The target was SecB from Aporhodopirellula rubra, a member of a chaperone family that holds proteins unfolded for export. Its binding site combined an exposed strand edge, neighbouring helices and proline-rich loops.

Target sequence: MTHKLIELTSLVSPHASVLRIRMTSGQFNSPDHLPERNAVEFAVSAKYLPVEGDGRCACDVSVKVRTTDNSEESEESEETGLQILANYEVLFSIEGEHEQEAIEAFARLNGVFTAWPYMREFTQSCTCRMDLPPLTLPLVTAPAIANHLSKDEDVDIPAIE

Starting 89-residue minibinder: QKRTFTFDADDLEEALDEARRERRDDARRRLDDGSRFFFSMVYSILYWFLNFRRRRGGDDDDRDRIRAVFEIRDDDEENILEIRFRFEA

The predicted pose of the binder on its target:
Amino acid sequence: MTHKLIELTSLVSPHASVLRIRMTSGQFNSPDHLPERNAVEFAVSAKYLPVEGDGRCACDVSVKVRTTDNSEESEESEETGLQILANYEVLFSIEGEHEQEAIEAFARLNGVFTAWPYMREFTQSCTCRMDLPPLTLPLVTAPAIANHLSKDEDVDIPAIE
Amino acid sequence: QKRTFTFDADDLEEALDEARRERRDDARRRLDDGSRFFFSMVYSILYWFLNFRRRRGGDDDDRDRIRAVFEIRDDDEENILEIRFRFEA
């Protein structure tokens, strides 16, 4: 069973090229120290962007990595942890006619894949610049995303539940 | 779609070692590509976190319980695909 996001993307991807990727913003904050009880948050968001030009579309991709203390409910803590933020714009060229829904699906999924190595580089570079062990993002694949989106129930790790 | 896992750090290391061996021999374990991506994220972040604490002199209790929350959302009305991961030690 293939998730609709993957099915729609597959209609477009054979006809698409990446024209450009650029970082639109990037920043990080180095902590004085990392509190002993921490949460690490990682988030990637990819949003379809319409652009002018025949057969073109874009994707706005952002990555956020931050550590927070494990305080209940408070968004604000007295200690500021590590923060890494970046935004990328990925520009695509698509040949032929396609349903708009398929173009949109293609753009947000392939925005993630196209920007992922850049996010990996930035995250790793920032942690190194902060004199921390490098944080290197793992590989991401379309089947990994599709399988997660297709599940009907929560999945537990069998060996440790 | 949100997935929550709770595990001991040693169990994760064993699961990742097993998955690496199975991938070399033929991946017929019960782990699918989605689970492998999740474990890879957890392992990378866990490894990073422990090395950071040791480097900065932080105290790391031996083999505390670890909670990881992993979520992928595809919002086709807003045209946003989100991948979120939260690791708590």

Everything reported here came from structure prediction, and real binding may differ.

In the starting model, the binder's third strand paired with the target's strand from Val40 to Tyr48. The binder's second helix lay across the target's Trp116, Pro133 and Pro138, while its first two strands met the region from His148 onward. Each mutant of the binder was compared with the running best, initially this design.

The first mutant, Q1G/E78R/F85L, left predicted affinity about the same. The binder's Gly1 gave up packing on the target's Leu149 but hydrogen-bonded to its backbone. Leu85 kept both the strand pairing and the packing that phenylalanine had made with the target's Phe42. Position 78 only grazed the target, whichever charge it carried.

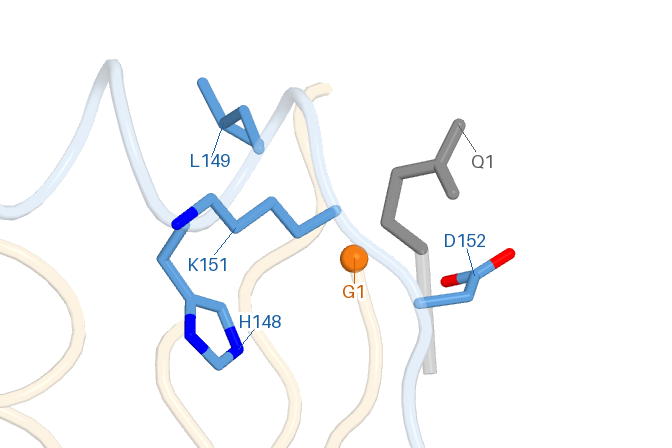
Q1G near the target's His148, Leu149, Lys151 and Asp152, with the old side chain gray, the new one orange and target residues blue. Only one of the repeated predictions is pictured each time, with dashes for its possible hydrogen bonds; the description keeps to bonds found in a majority of the models.

With F49L/E78D/N79F, the modelled interface held level. The binder's Leu49 lost touch with the target's Asn38, and Asp78 remained peripheral. Phe79 could not make asparagine's hydrogen bonds to the target's Glu104 and Arg108, but it still packed on Tyr48 and paired with its backbone, which may have been enough.

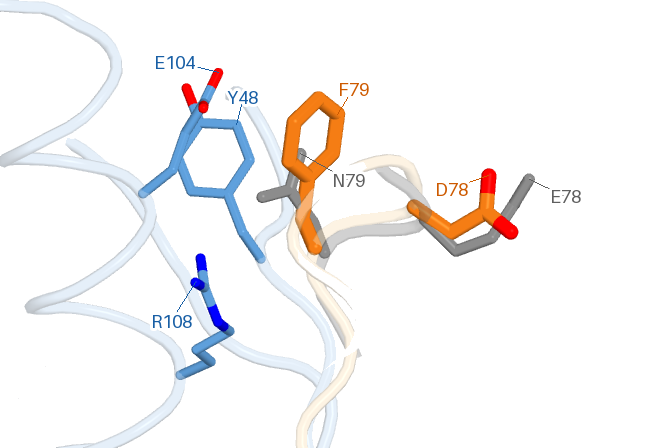
N79F and E78D with the target's Tyr48, Glu104 and Arg108.

R3S/F39Y/S40A made no appreciable difference to predicted affinity. In the binder, the short Ser3 gave up arginine's packing on the target's His148, Lys151 and Val155, and Tyr39 no longer met the target's Ile157. Ala40 sat on the target's Pro138 as serine had, suggesting that this contact needed no hydroxyl.

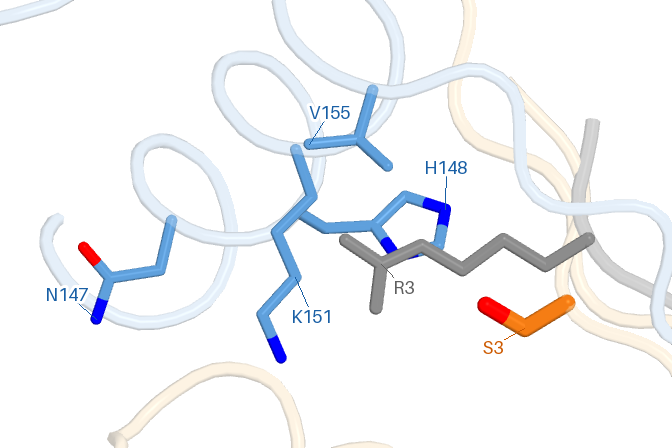
R3S beside the target's Asn147, His148, Lys151 and Val155.

Predicted affinity stayed put with F85L/F87V. Both binder positions kept their backbone hydrogen bonds, although the smaller Val87 stopped packing on the target's Val40. Leu85 again covered the target's Phe42, so aromatic rings seemed dispensable at this end of the strand.

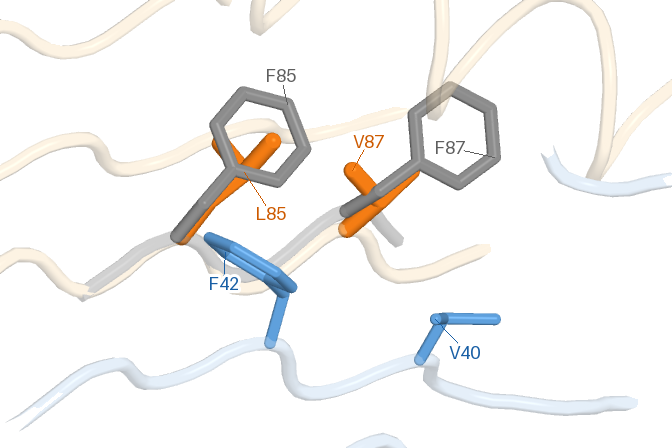
F85L and F87V opposite the target's Val40 and Phe42.

K2R/I83K/R86M made the modelled interface deteriorate sharply, and the binder could no longer be placed reliably. Its Lys2 had been marginal, Arg86 had formed a salt bridge with the target's Glu41, and Ile83 had paired with the target's Val44 in hydrophobic surroundings. Burying a lysine charge there was a plausible cause, though the three substitutions were not separated.

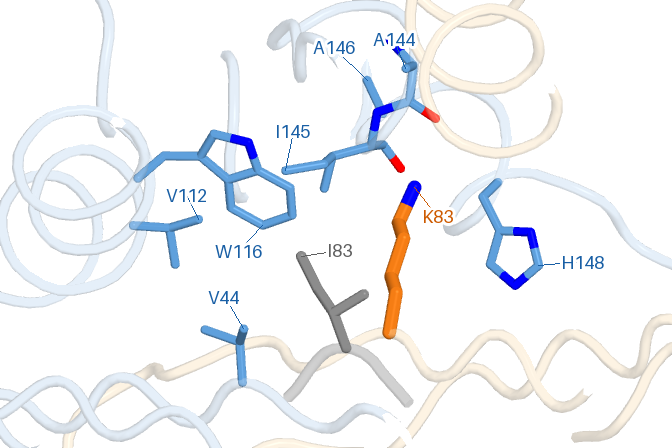
I83K laid onto the earlier pose, among target residues including Val44, Val112, Trp116 and Ile145.

For T6M/I72T/A89N, predicted affinity was essentially unchanged. The binder's Thr72 kept only the target's Leu149, where isoleucine had also reached Ile145 and His148. The binder's Asn89 added hydrogen bonds to the target's Asn38 and Asn70, perhaps offsetting that loss. Position 6 made no lasting contact in either form.

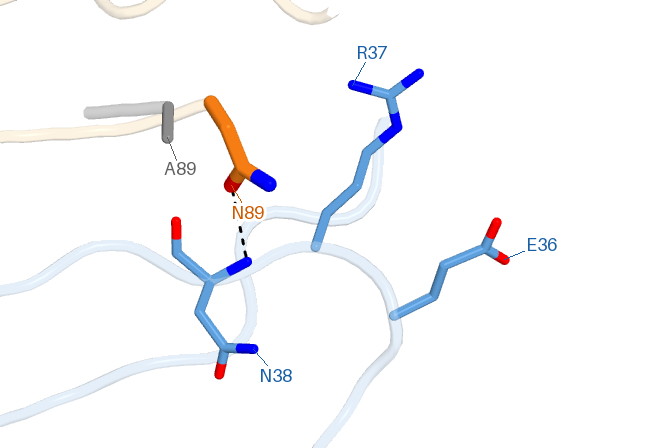
A89N next to the target's Glu36, Arg37 and Asn38.

Predicted affinity fell with I80Y/L81N, and the pose shifted. The binder's Leu81 had nestled among the target's Leu5, Arg108, Leu109 and Val112. Asparagine kept the strand pairing and found hydrogen bonds to the target's Arg108 and Leu149, but abandoned that packing. The binder's Tyr80 lay on the target's Ser45 instead of Lys47. A polar amide probably suited the greasy pocket poorly, although the tyrosine may have contributed.

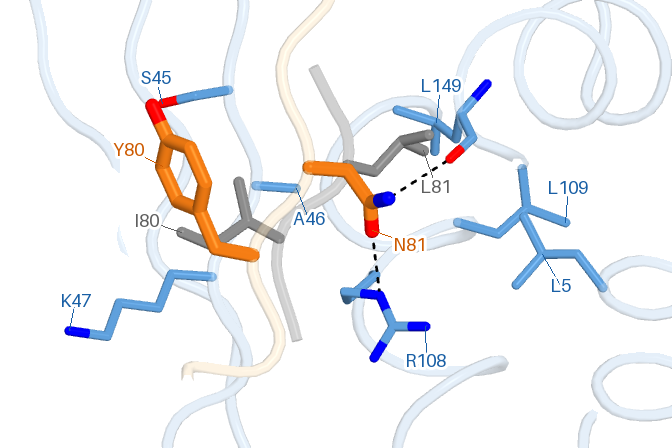
L81N and I80Y with target residues including Leu5, Ser45, Lys47, Arg108 and Leu109.

G58L/D74V improved the modelled interface and became the running best. The binder's Gly58 had made no steady contact, whereas leucine reached the target's Leu34 and Glu36. Val74 surrendered aspartate's salt bridge to the target's Arg108 and its contact with Leu5, but still packed on Leu149. The added loop packing could have helped, as could removing a charge beside the target's leucines, but neither substitution was tested alone.

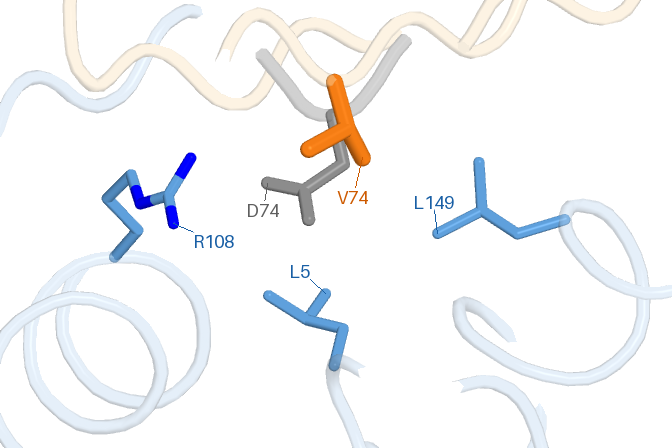
D74V near the target's Leu5, Arg108 and Leu149.

On this new background, N79G/R84T did little to predicted affinity. The binder's Gly79 lost the side-chain contacts with the target's Tyr48, Glu104 and Arg108, yet retained backbone pairing with Tyr48. Thr84 replaced arginine's salt bridge to the target's Glu41 with simple packing. Together, these polar contacts appeared expendable.

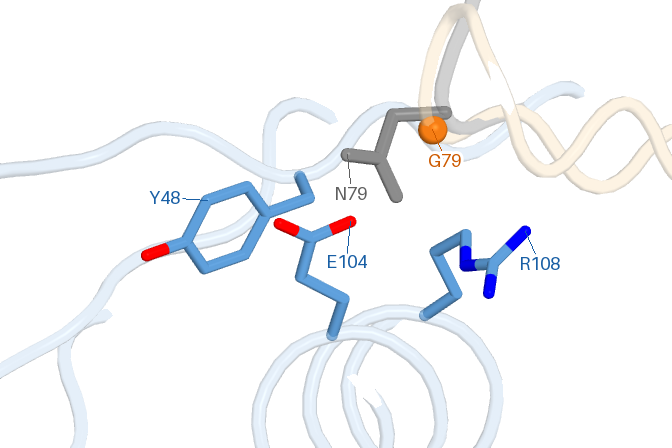
N79G with the target's Tyr48, Glu104 and Arg108.

The modelled interface deteriorated with M41L/N51R/N79G. The binder's Leu41 touched the target's Phe42, Trp116 and Pro138, just as methionine had, and Arg51 stayed on the target's Pro133. Gly79 shed the same contacts as before. Since that loss had just been tolerated, suspicion fell on the two helix substitutions, but their contacts did not explain the decline.

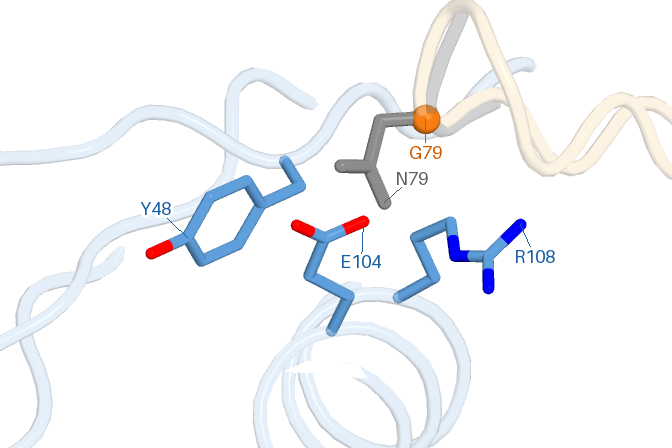
N79G facing the target's Tyr48, Glu104 and Arg108.

With F5H/L16R/R84T, predicted affinity rose, and this mutant took over as the running best. The binder's His5 packed on the target's Ile157, where phenylalanine had been lying on Lys151 and Val155. Thr84 again traded the salt bridge for packing on the target's Glu41. Position 16, in the binder's first helix, had no steady target contact before or after. The contacts offered no clear reason for the gain, and no single substitution could take the credit.

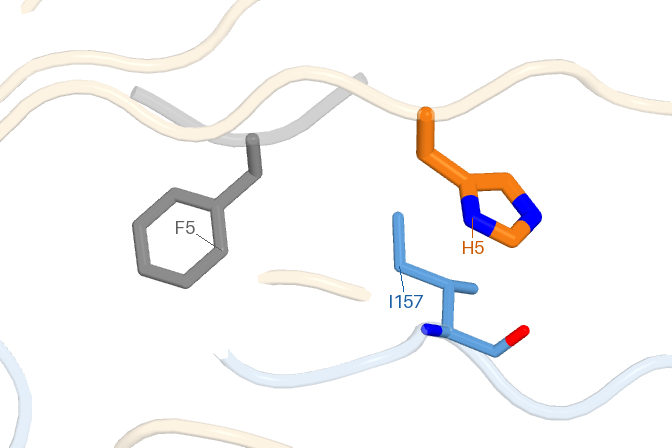
F5H beside the target's Ile157, with the old binder laid onto the new pose.

S40A/I80E neither raised nor lowered predicted affinity noticeably. The binder's Ala40 once more sat on the target's Pro138. Glu80 exchanged packing on the target's Lys47 for a hydrogen bond to Ser45, while its backbone still bonded to Arg108. This position evidently had room for a charged side chain.

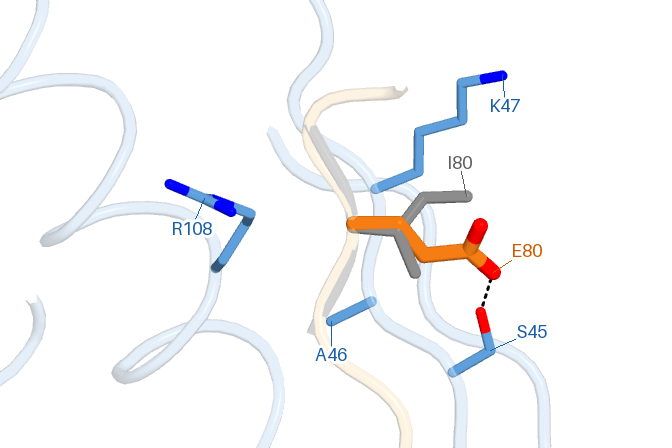
I80E near the target's Ser45, Ala46, Lys47 and Arg108.

The modelled interface was much the same after K2L/E18R. Neither binder position made steady contact with the target, before or after, which probably explained why removing one charge and reversing another mattered so little.

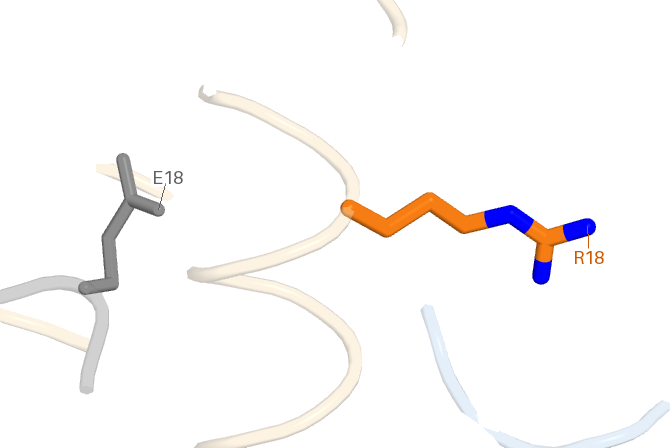
E18R, with the old binder laid onto the new pose and no target residue close enough to draw.

Q1G/N79G also left predicted affinity level. The binder's Gly1 lost glutamine's hydrogen bond to the backbone of the target's Lys151 and merely brushed Asp152. Gly79 preserved only the pairing with the target's Tyr48, again suggesting that the backbone was the useful part of that position.

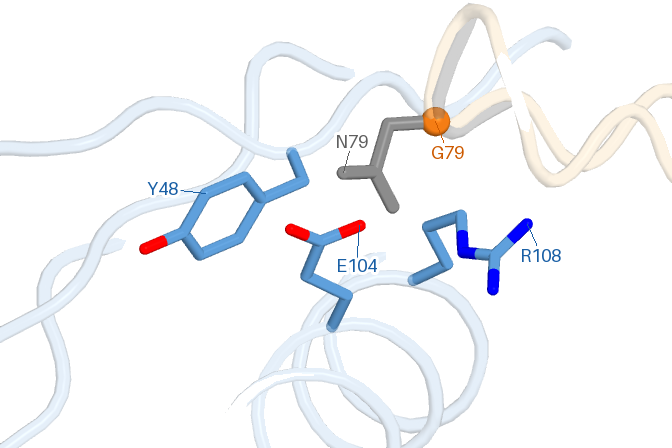
N79G alongside the target's Tyr48, Glu104 and Arg108.

Predicted affinity fell steeply with L58R/N79G/T84V. The binder's Arg58 lost leucine's packing on the target's Leu34 and scarcely reached Glu36, despite their opposite charges. Nearby, the binder's Arg53 lost its hydrogen bonds to the target's Glu36 and Asn38. Val84 still packed on the target's Glu41 and added Ala43, while Gly79 behaved as it had in tolerated mutants. The arginine at 58 was therefore the likeliest culprit, though it was not isolated.

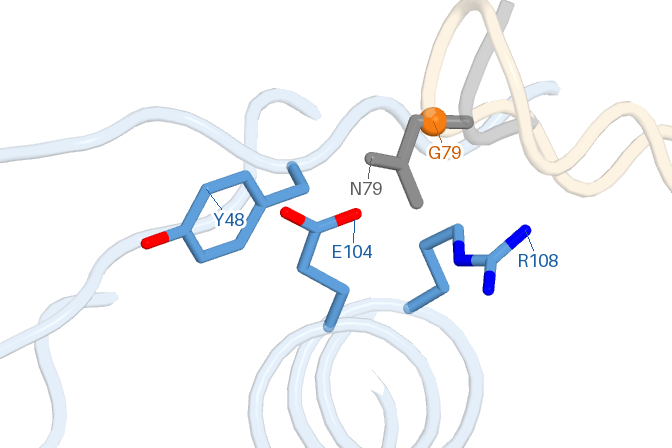
N79G and the target's Tyr48, Glu104 and Arg108.

The best design overall thus carried F5H/L16R/G58L/D74V/R84T. Its modelled interface was greatly improved over the start and was predicted with confidence.

Final sequence: QKRTHTFDADDLEEARDEARRERRDDARRRLDDGSRFFFSMVYSILYWFLNFRRRRGLDDDDRDRIRAVFEIRVDDEENILEITFRFEA

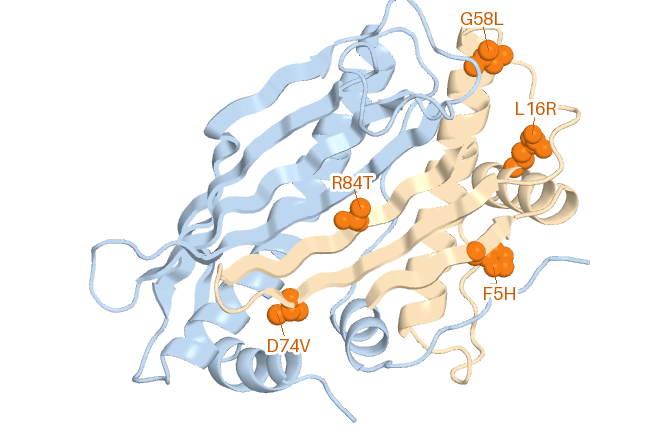
The final complex, with the target pale blue, the binder pale orange and side chains that differ from the start as orange spheres.

Taken together, the predictions favored a binder strand whose positions 79, 81, 83, 85 and 87 paired with the target's backbone from Tyr48 to Val40. They favored hydrophobic side chains in the middle of that strand, with Leu81 against the target's Leu5 and Leu109, and Ile83 against its Ile145. Smaller side chains could serve at binder positions 79, 85 and 87, and position 84 needed no salt bridge.

On the binder's helix, Phe37 and Met41 covered the target's Trp116, while Trp48 and Phe52 covered the region around its Leu132 and Pro133, although those aromatics were never varied. The best models also had binder Leu58 on the target's Leu34, Val74 by its Leu5, and His5 on its Ile157.

The choices to avoid, each inferred from a combined mutant, were polar or charged side chains at binder positions 81 and 83, arginine at 58 and, less certainly, the M41L/N51R pair. Overall, the predictions favored continuous backbone pairing flanked by nonpolar packing, while several side-chain hydrogen bonds and salt bridges could be spared.